Substitutions in an antibody Fv against a thioredoxin domain-containing protein

A binder to this site on a thioredoxin domain-containing protein from Nitrospirota must cover helices and loops in which nonpolar side chains lie among charged ones. The problem is to bury the former while supplying partners for polar groups that lose their water. All structures and changes in binding described here are computed, not measured.

Target sequence: MPGIVEDVRDENYKEFTDAPASIVAYGLATCEPCKTYDPILEEIAAKFPDVKVGKAKMHIPGRCREIKKSHTFETYPTTHFFANGTLLLTREGVMEPAELAALISDHLIK

Starting design: VH: QVQLQQSGADLVRPGASVKLSCTASGFSLSDRAIHWVKQRPEQGLEWIGRIAPYIGSTKYAPKFQDKATLTADTSSNTAYLQLSSLTSEDTAVYYCGRSGSLDSWGQGTTLTVSS VL: DIVMTQSQKLMSTSVGDRVSITCKASQIIYSILAWYQQKPGQSPKPLIYLASSRFTGVPDRFTGSGSGTDFTLTINNVQSDDLADYFCLQAYQFPVTFGAGTKLELK

Co-folded model of the target and the binder:
């Protein structure tokens, strides 16, 4: 339950990002770096159970329509960091586990 | 290659203030935060705080909230630790470290507060 | 504040031995723990992050284990170069806090 990478889409985006601490990774099916990022996200979710970790599959028709209206990305993967519904930080590209963990500890831990 | 170069040793009188510097190379303060740590032989390591210039955020340990001020100049890629109202208890080695579980440490700055 | 306890202040060992250094957190920190090596007059050298992941360049004879509150740094086949102080750090909750250290020395 805690410690998994959740599927983020229009129906749950607001509730997900309104959590005290959450990250959302945005990806596409054709994005090779996104495949590299998936196991890193899984490790981080398992090691930070107090932080909601989600992935938005931007390539699936109709799934992220409202999300796409709010956000335009030139690079995939892109990661958003939220605290209580506020977007704190955006990072482009694959982050290694140490860097992703550092950003969570620096900004999302109370 | 990632490096953190700290300012040289300093000898100061009680009641003065001092500003220690930490210049980063191999990464930008626009991307990663800098942490500051105090080390005394008998007291071990104490976290002072961290500064994240890219979002304008600082955090302090409660013990250092009225002692330390963290600032940064992203154009020179340099972080600063200012210590005020110095006493003998401030005599220590001060380290800066990069976020990422402190994956890179500066060489340390020895501060001696002596009357 | 989260208190990090290293109950072993000093450990004596011989080259080639296996040594285990422990660190206990006063509350659950999950896996948000790191290990460092420090020699006299030097800055700390990073060994392990997230309880069990080695930093780049760290020999595989250094392994980290544990989660929750109880953590272990294990050094297999101790070398003379491994004689140093070892301390843990938690970054789960501010303020970041450190263990007091364990000194590893030769018998």

HC and LC denote the binder's heavy and light chains, numbered sequentially rather than by an antibody convention. At the start, the HC complementarity-determining regions (CDRs) meet target Arg91, Asp106 and His107, while the LC covers target Lys47 to Asp50 and part of the helix bearing Ser105.

Round 1 makes HC Ala33Arg in CDR-H1, where the alanine grazes target Asp106. With this substitution, predicted affinity falls sharply. The variant cannot be placed reliably on the target. Arginine could complement the aspartate's charge, but may have too little room here.

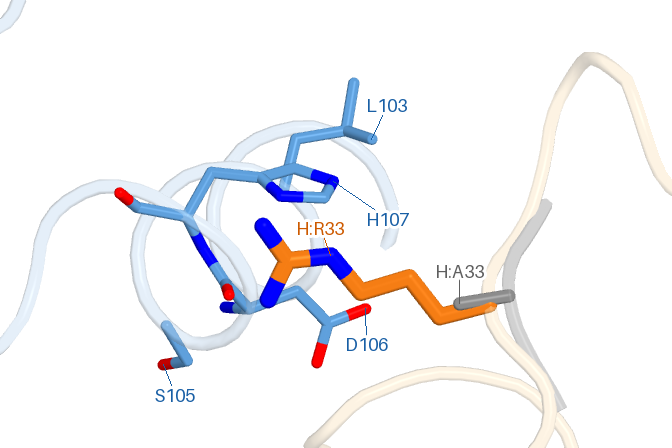
HC Ala33Arg overlaid on the earlier pose, with the old side chain gray, the new one orange, and target Leu103, Ser105, Asp106 and His107 blue. In every panel, a dashed line is a polar contact in that particular model; the text follows the consensus of the predictions, so the two can differ.

Round 2 combines HC Ala52Tyr + LC Ser52Arg, in the second CDR of each chain. The original residues lightly touch target His107 and Lys47, respectively. Modelled binding deteriorates greatly, and no dependable pose emerges. Crowding by the tyrosine or repulsion between arginine and lysine could be responsible, but their effects are not separated.

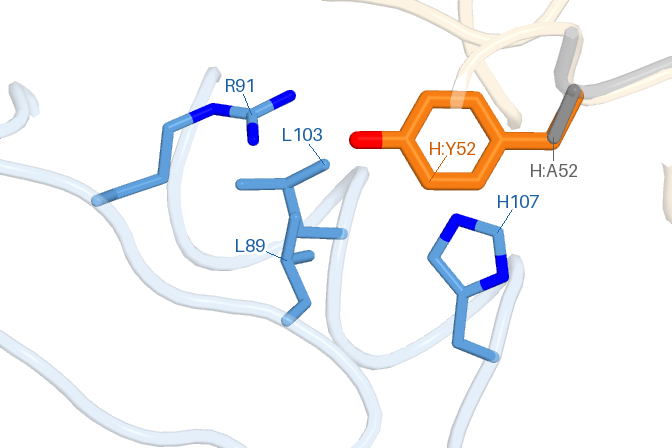
HC Ala52Tyr overlaid on the earlier pose, with target Leu89, Arg91, Leu103 and His107.

Round 3 introduces HC Ser99Arg in CDR-H3, replacing a serine in marginal contact with target Ala102 and Asp106. Predicted engagement is much reduced relative to the best design so far. The binding geometry becomes uncertain, possibly because a long side chain does not fit against this helix.

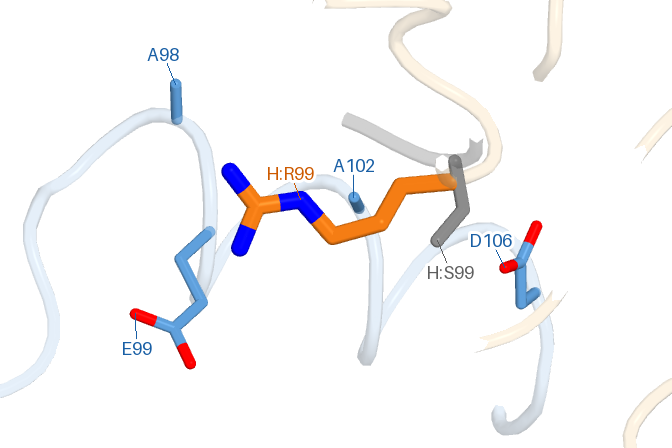
HC Ser99Arg with target Ala98, Glu99, Ala102 and Asp106.

Round 4 tests LC Tyr30Asp in CDR-L1, where the ring rests on target Pro49. The variant is expected to associate about as readily as the starting design, which is retained. Aspartate still contacts the proline but lies near the like charge of target Asp50. LC Tyr92 loses its hydrogen bond to that residue, while LC Tyr49 gains one to the backbone of target Ala98, perhaps compensating.

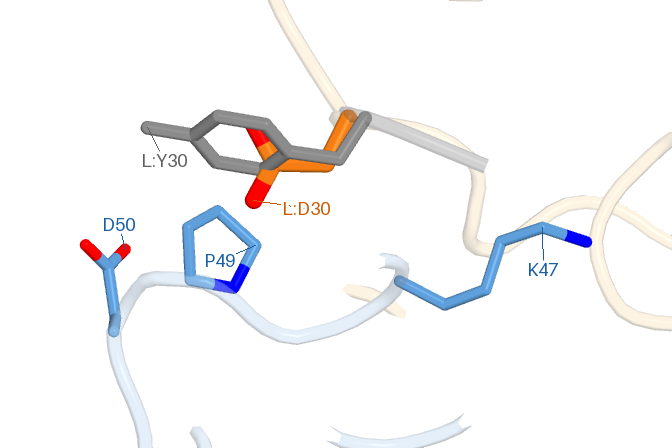
LC Tyr30Asp with target Lys47, Pro49 and Asp50.

Round 5 makes LC Gln93Glu in CDR-L3, where glutamine brushes target Ile109 and Lys110. The substitution is predicted to leave binding essentially unchanged and is not kept. Glutamate only skims the isoleucine and forms no salt bridge with the lysine, suggesting a peripheral position. A new hydrogen bond from HC Ser99 to target Asp106 brings no evident net benefit.

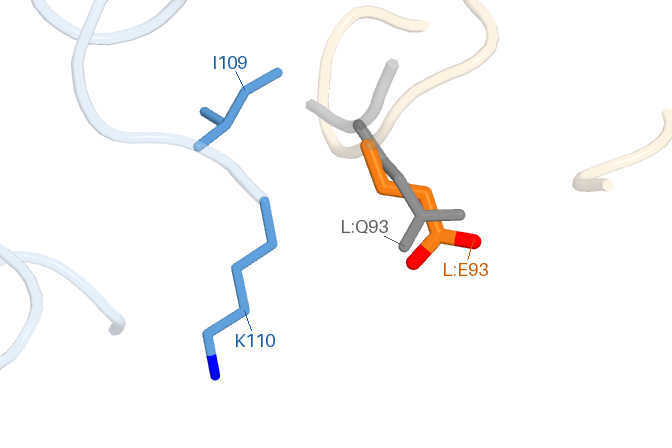
LC Gln93Glu with target Ile109 and Lys110.

Round 6 introduces HC Asp31Glu in CDR-H1, at a residue that shares a backbone hydrogen bond with target Arg91. With this change, affinity is expected to increase, and the variant becomes the best design so far. Glutamate makes the same bond, so the contacts do not explain the gain.

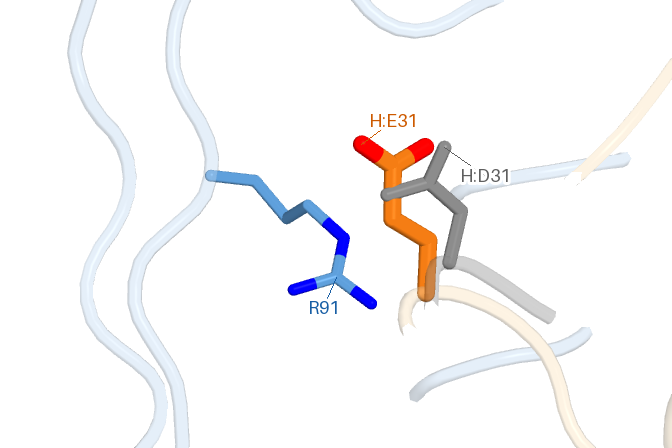
HC Asp31Glu with target Arg91.

Round 7 tests LC Ala91Ile in CDR-L3, where alanine has a backbone hydrogen bond with target Ser105. Computed binding remains comparable, and alanine is retained. Isoleucine packs against the serine in place of that bond, which may be a roughly even exchange.

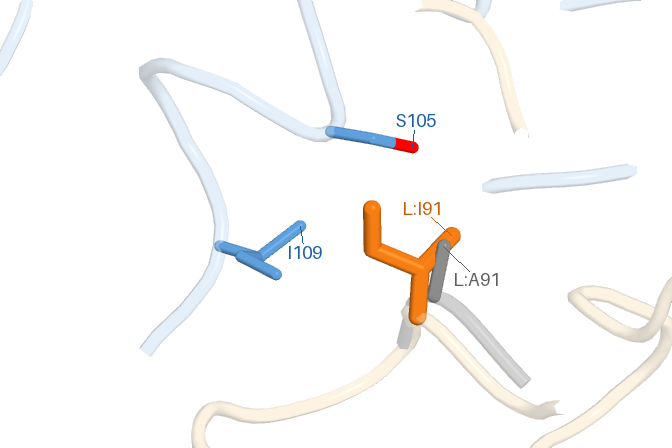
LC Ala91Ile with target Ser105 and Ile109.

Round 8 combines HC Tyr54Arg + HC Gly100Phe. The CDR-H2 tyrosine lies against target Leu89 and His107 and hydrogen-bonds to the latter; the CDR-H3 glycine has a backbone hydrogen bond with target Asp106. Predicted engagement is greatly reduced. Arginine still contacts target His107 but approaches the like charge of Arg91, and phenylalanine meets target Ala101, Ala102 and Ser105. The pose shifts, breaking the bond from HC Glu31 to target Arg91, while target Asp106 loses its bonds to HC His35 and HC residue 100 and its packing with HC Arg50. These losses probably outweigh the new packing, though either substitution could cause them.

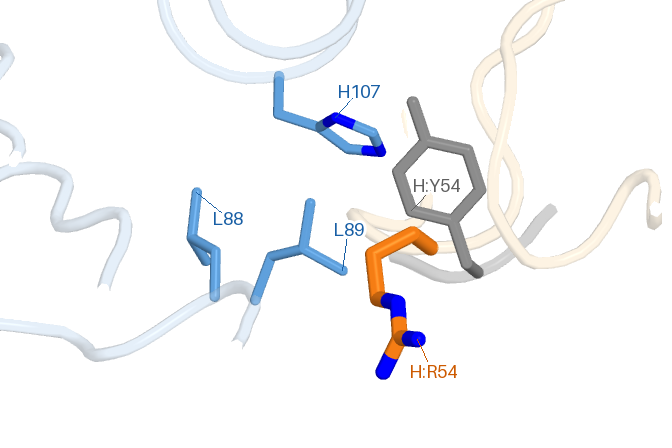
HC Tyr54Arg, with the earlier binder overlaid on the new pose, beside target Leu88, Leu89 and His107.

Round 9 makes LC Tyr49Met, replacing a framework residue that lies against target Ala98. This substitution is predicted to compromise binding severely. No reliable complex is obtained, suggesting that flexible methionine cannot replace the support of a flat, rigid ring.

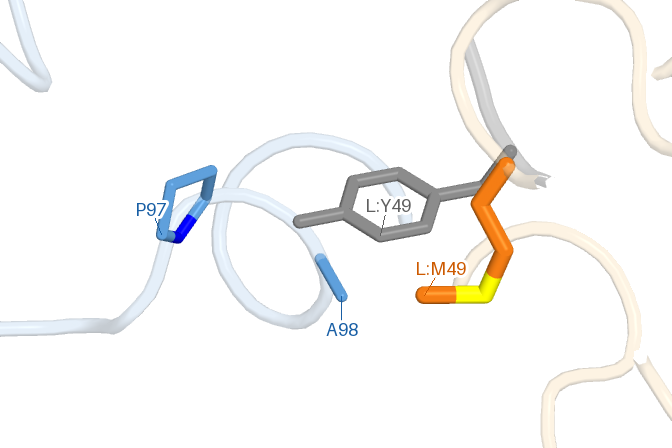
LC Tyr49Met overlaid on the earlier pose, with target Pro97 and Ala98.

Round 10 pairs LC Leu50Ile + LC Tyr92Phe. The CDR-L2 leucine contacts target Lys47, Phe48 and Ala101, with a backbone hydrogen bond to the lysine, and the CDR-L3 tyrosine hydrogen-bonds to target Asp50. With both changes, predicted affinity drops steeply. Isoleucine loses only the alanine contact, while phenylalanine, lacking a hydroxyl, gives up the aspartate bond and rests on target Ile109. LC Ala91 also loses its bond to target Ser105. New contacts from HC Ser99 to target Ala102 and from LC Tyr49 to target Ala98 apparently cannot compensate. Neither substitution can be blamed alone.

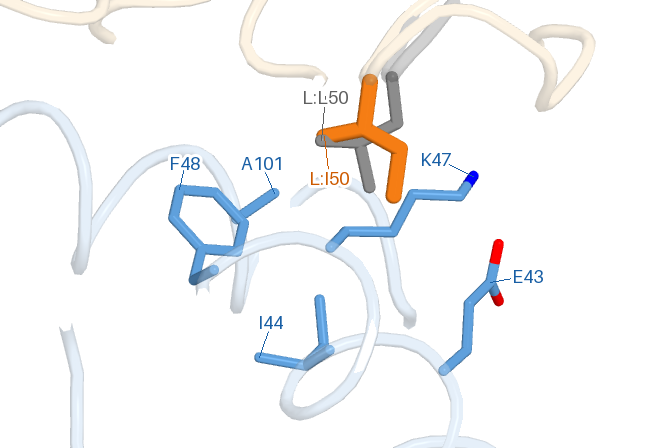
LC Leu50Ile with target Glu43, Ile44, Lys47, Phe48 and Ala101.

Round 11 makes HC Ser99Arg again, now alongside HC Glu31, with the serine still just reaching target Ala102 and Asp106. Modelled binding deteriorates markedly. The pose is again unresolved, consistent with a local problem of fit that the CDR-H1 change does not relieve.

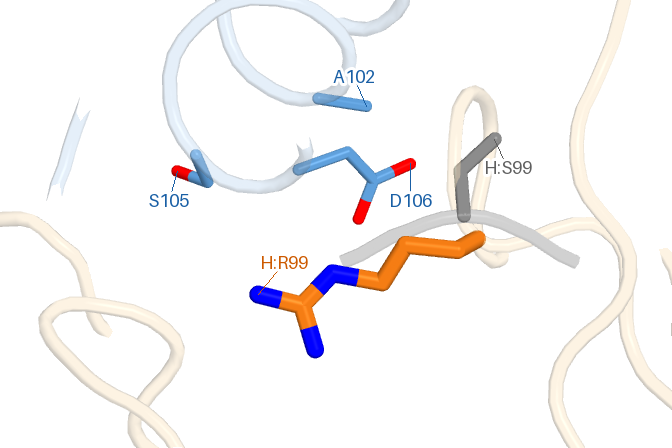
HC Ser99Arg with target Ala102, Ser105 and Asp106.

Round 12 tests HC Ala52Gln, at the alanine that grazes target His107. Predicted engagement falls far below that of the best design so far, and the variant has no trustworthy placement. Together with round 2, this suggests that the position has little space for larger side chains.

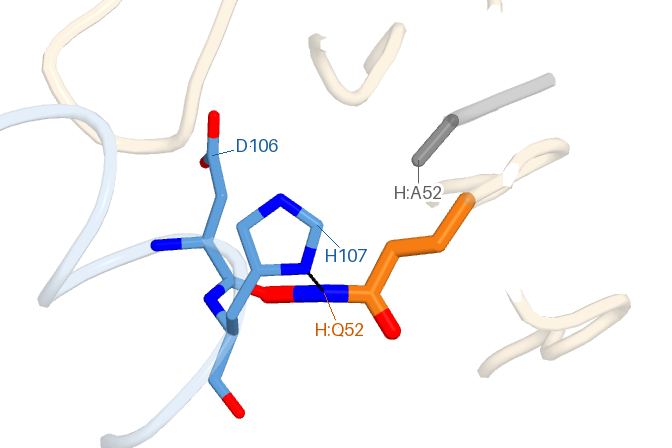
HC Ala52Gln overlaid on the earlier pose, with target Asp106 and His107.

Round 13 introduces HC Ser101Phe in CDR-H3, where serine has no consistent target contact. The variant is predicted to associate far more readily and is carried forward. The ring settles on target Ala101 and Ala102, whose small methyl groups probably offer it an accessible nonpolar patch. Phenylalanine at HC position 100 reaches the same alanines in round 8, but here the surrounding contacts survive.

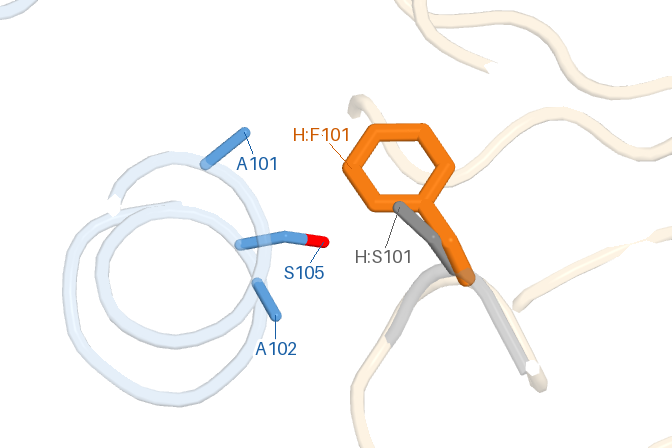
HC Ser101Phe with target Ala101, Ala102 and Ser105.

Round 14 combines LC Tyr92Val + LC Phe94Met in CDR-L3. The tyrosine hydrogen-bonds to target Asp50, and the phenylalanine lies against target Asp106 and Ile109. The pair is expected to weaken binding and is not kept. Valine only brushes target Ile109 and Lys110, and methionine retains just the Asp106 contact. LC Tyr30 picks up a bond to target Asp50, so the cost may lie in reduced packing after removal of both rings.

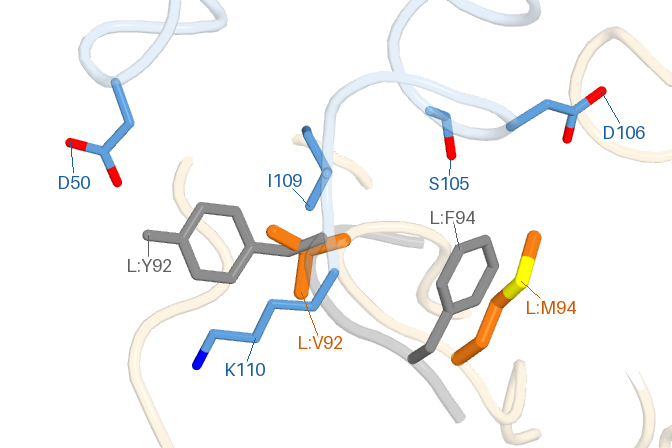
LC Tyr92Val + LC Phe94Met with target Asp50, Ser105, Asp106, Ile109 and Lys110.

Round 15 makes HC Glu31Lys + HC Arg32Tyr in CDR-H1. The glutamate has a backbone hydrogen bond with target Arg91, and the arginine rests on target Glu99. With this pair, predicted affinity increases, and both are kept. Lysine preserves the bond and adds packing against target Arg91, tyrosine lightly touches target Arg91 and Glu99, and HC Arg50 gains a salt bridge with target Asp106. Since both glutamate and lysine appear in improved variants, length may matter more than charge at HC position 31, although lysine's contribution is not isolated.

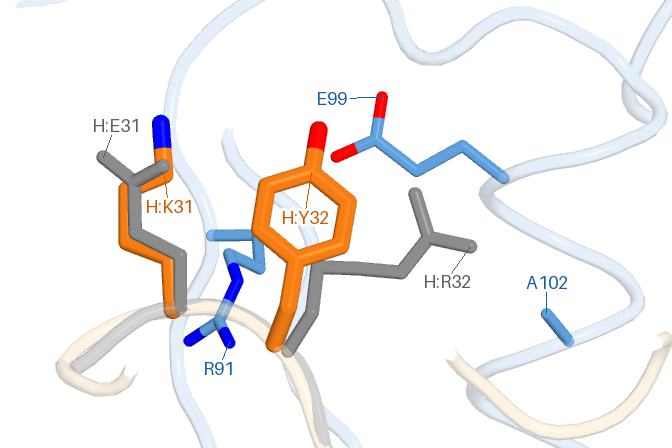
HC Glu31Lys + HC Arg32Tyr with target Arg91, Glu99 and Ala102.

The best design overall differs from the start by HC Asp31Lys + HC Arg32Tyr + HC Ser101Phe. It is predicted to bind far better, with a confidently modelled interface.

Final design: VH: QVQLQQSGADLVRPGASVKLSCTASGFSLSKYAIHWVKQRPEQGLEWIGRIAPYIGSTKYAPKFQDKATLTADTSSNTAYLQLSSLTSEDTAVYYCGRSGFLDSWGQGTTLTVSS VL: DIVMTQSQKLMSTSVGDRVSITCKASQIIYSILAWYQQKPGQSPKPLIYLASSRFTGVPDRFTGSGSGTDFTLTINNVQSDDLADYFCLQAYQFPVTFGAGTKLELK

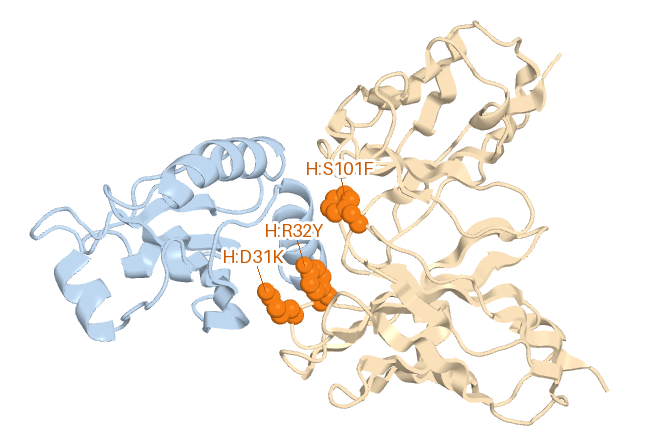
The final complex, with the target pale blue, the binder pale orange, and HC Lys31, Tyr32 and Phe101 as orange spheres.

The predictions favor a binder that gives target Asp106 polar partners, here HC His35, Arg50 and Gly100, while covering target Ala101 and Ala102 with an aromatic ring at HC position 101. HC Tyr54 and Ile55 cover target His107, and a long side chain appears to suit HC position 31, beside target Arg91. On the LC, they favor keeping Tyr49 against target Pro97 and Ala98, Leu50 against target Lys47, Phe48 and Ala101, Tyr92 bonded to target Asp50, and Phe94 against target Asp106 and Ile109. Several of these preferences rest only on contacts or paired substitutions.

LC positions 30, 91 and 93 tolerate the changes tried, without predicted gain. HC positions 33, 52 and 99 appear best kept small, and a nearby aspartate is not sufficient reason to introduce arginine. Added bulk is favored where it reaches nonpolar surface without disturbing the hydrogen bonds around target Asp106.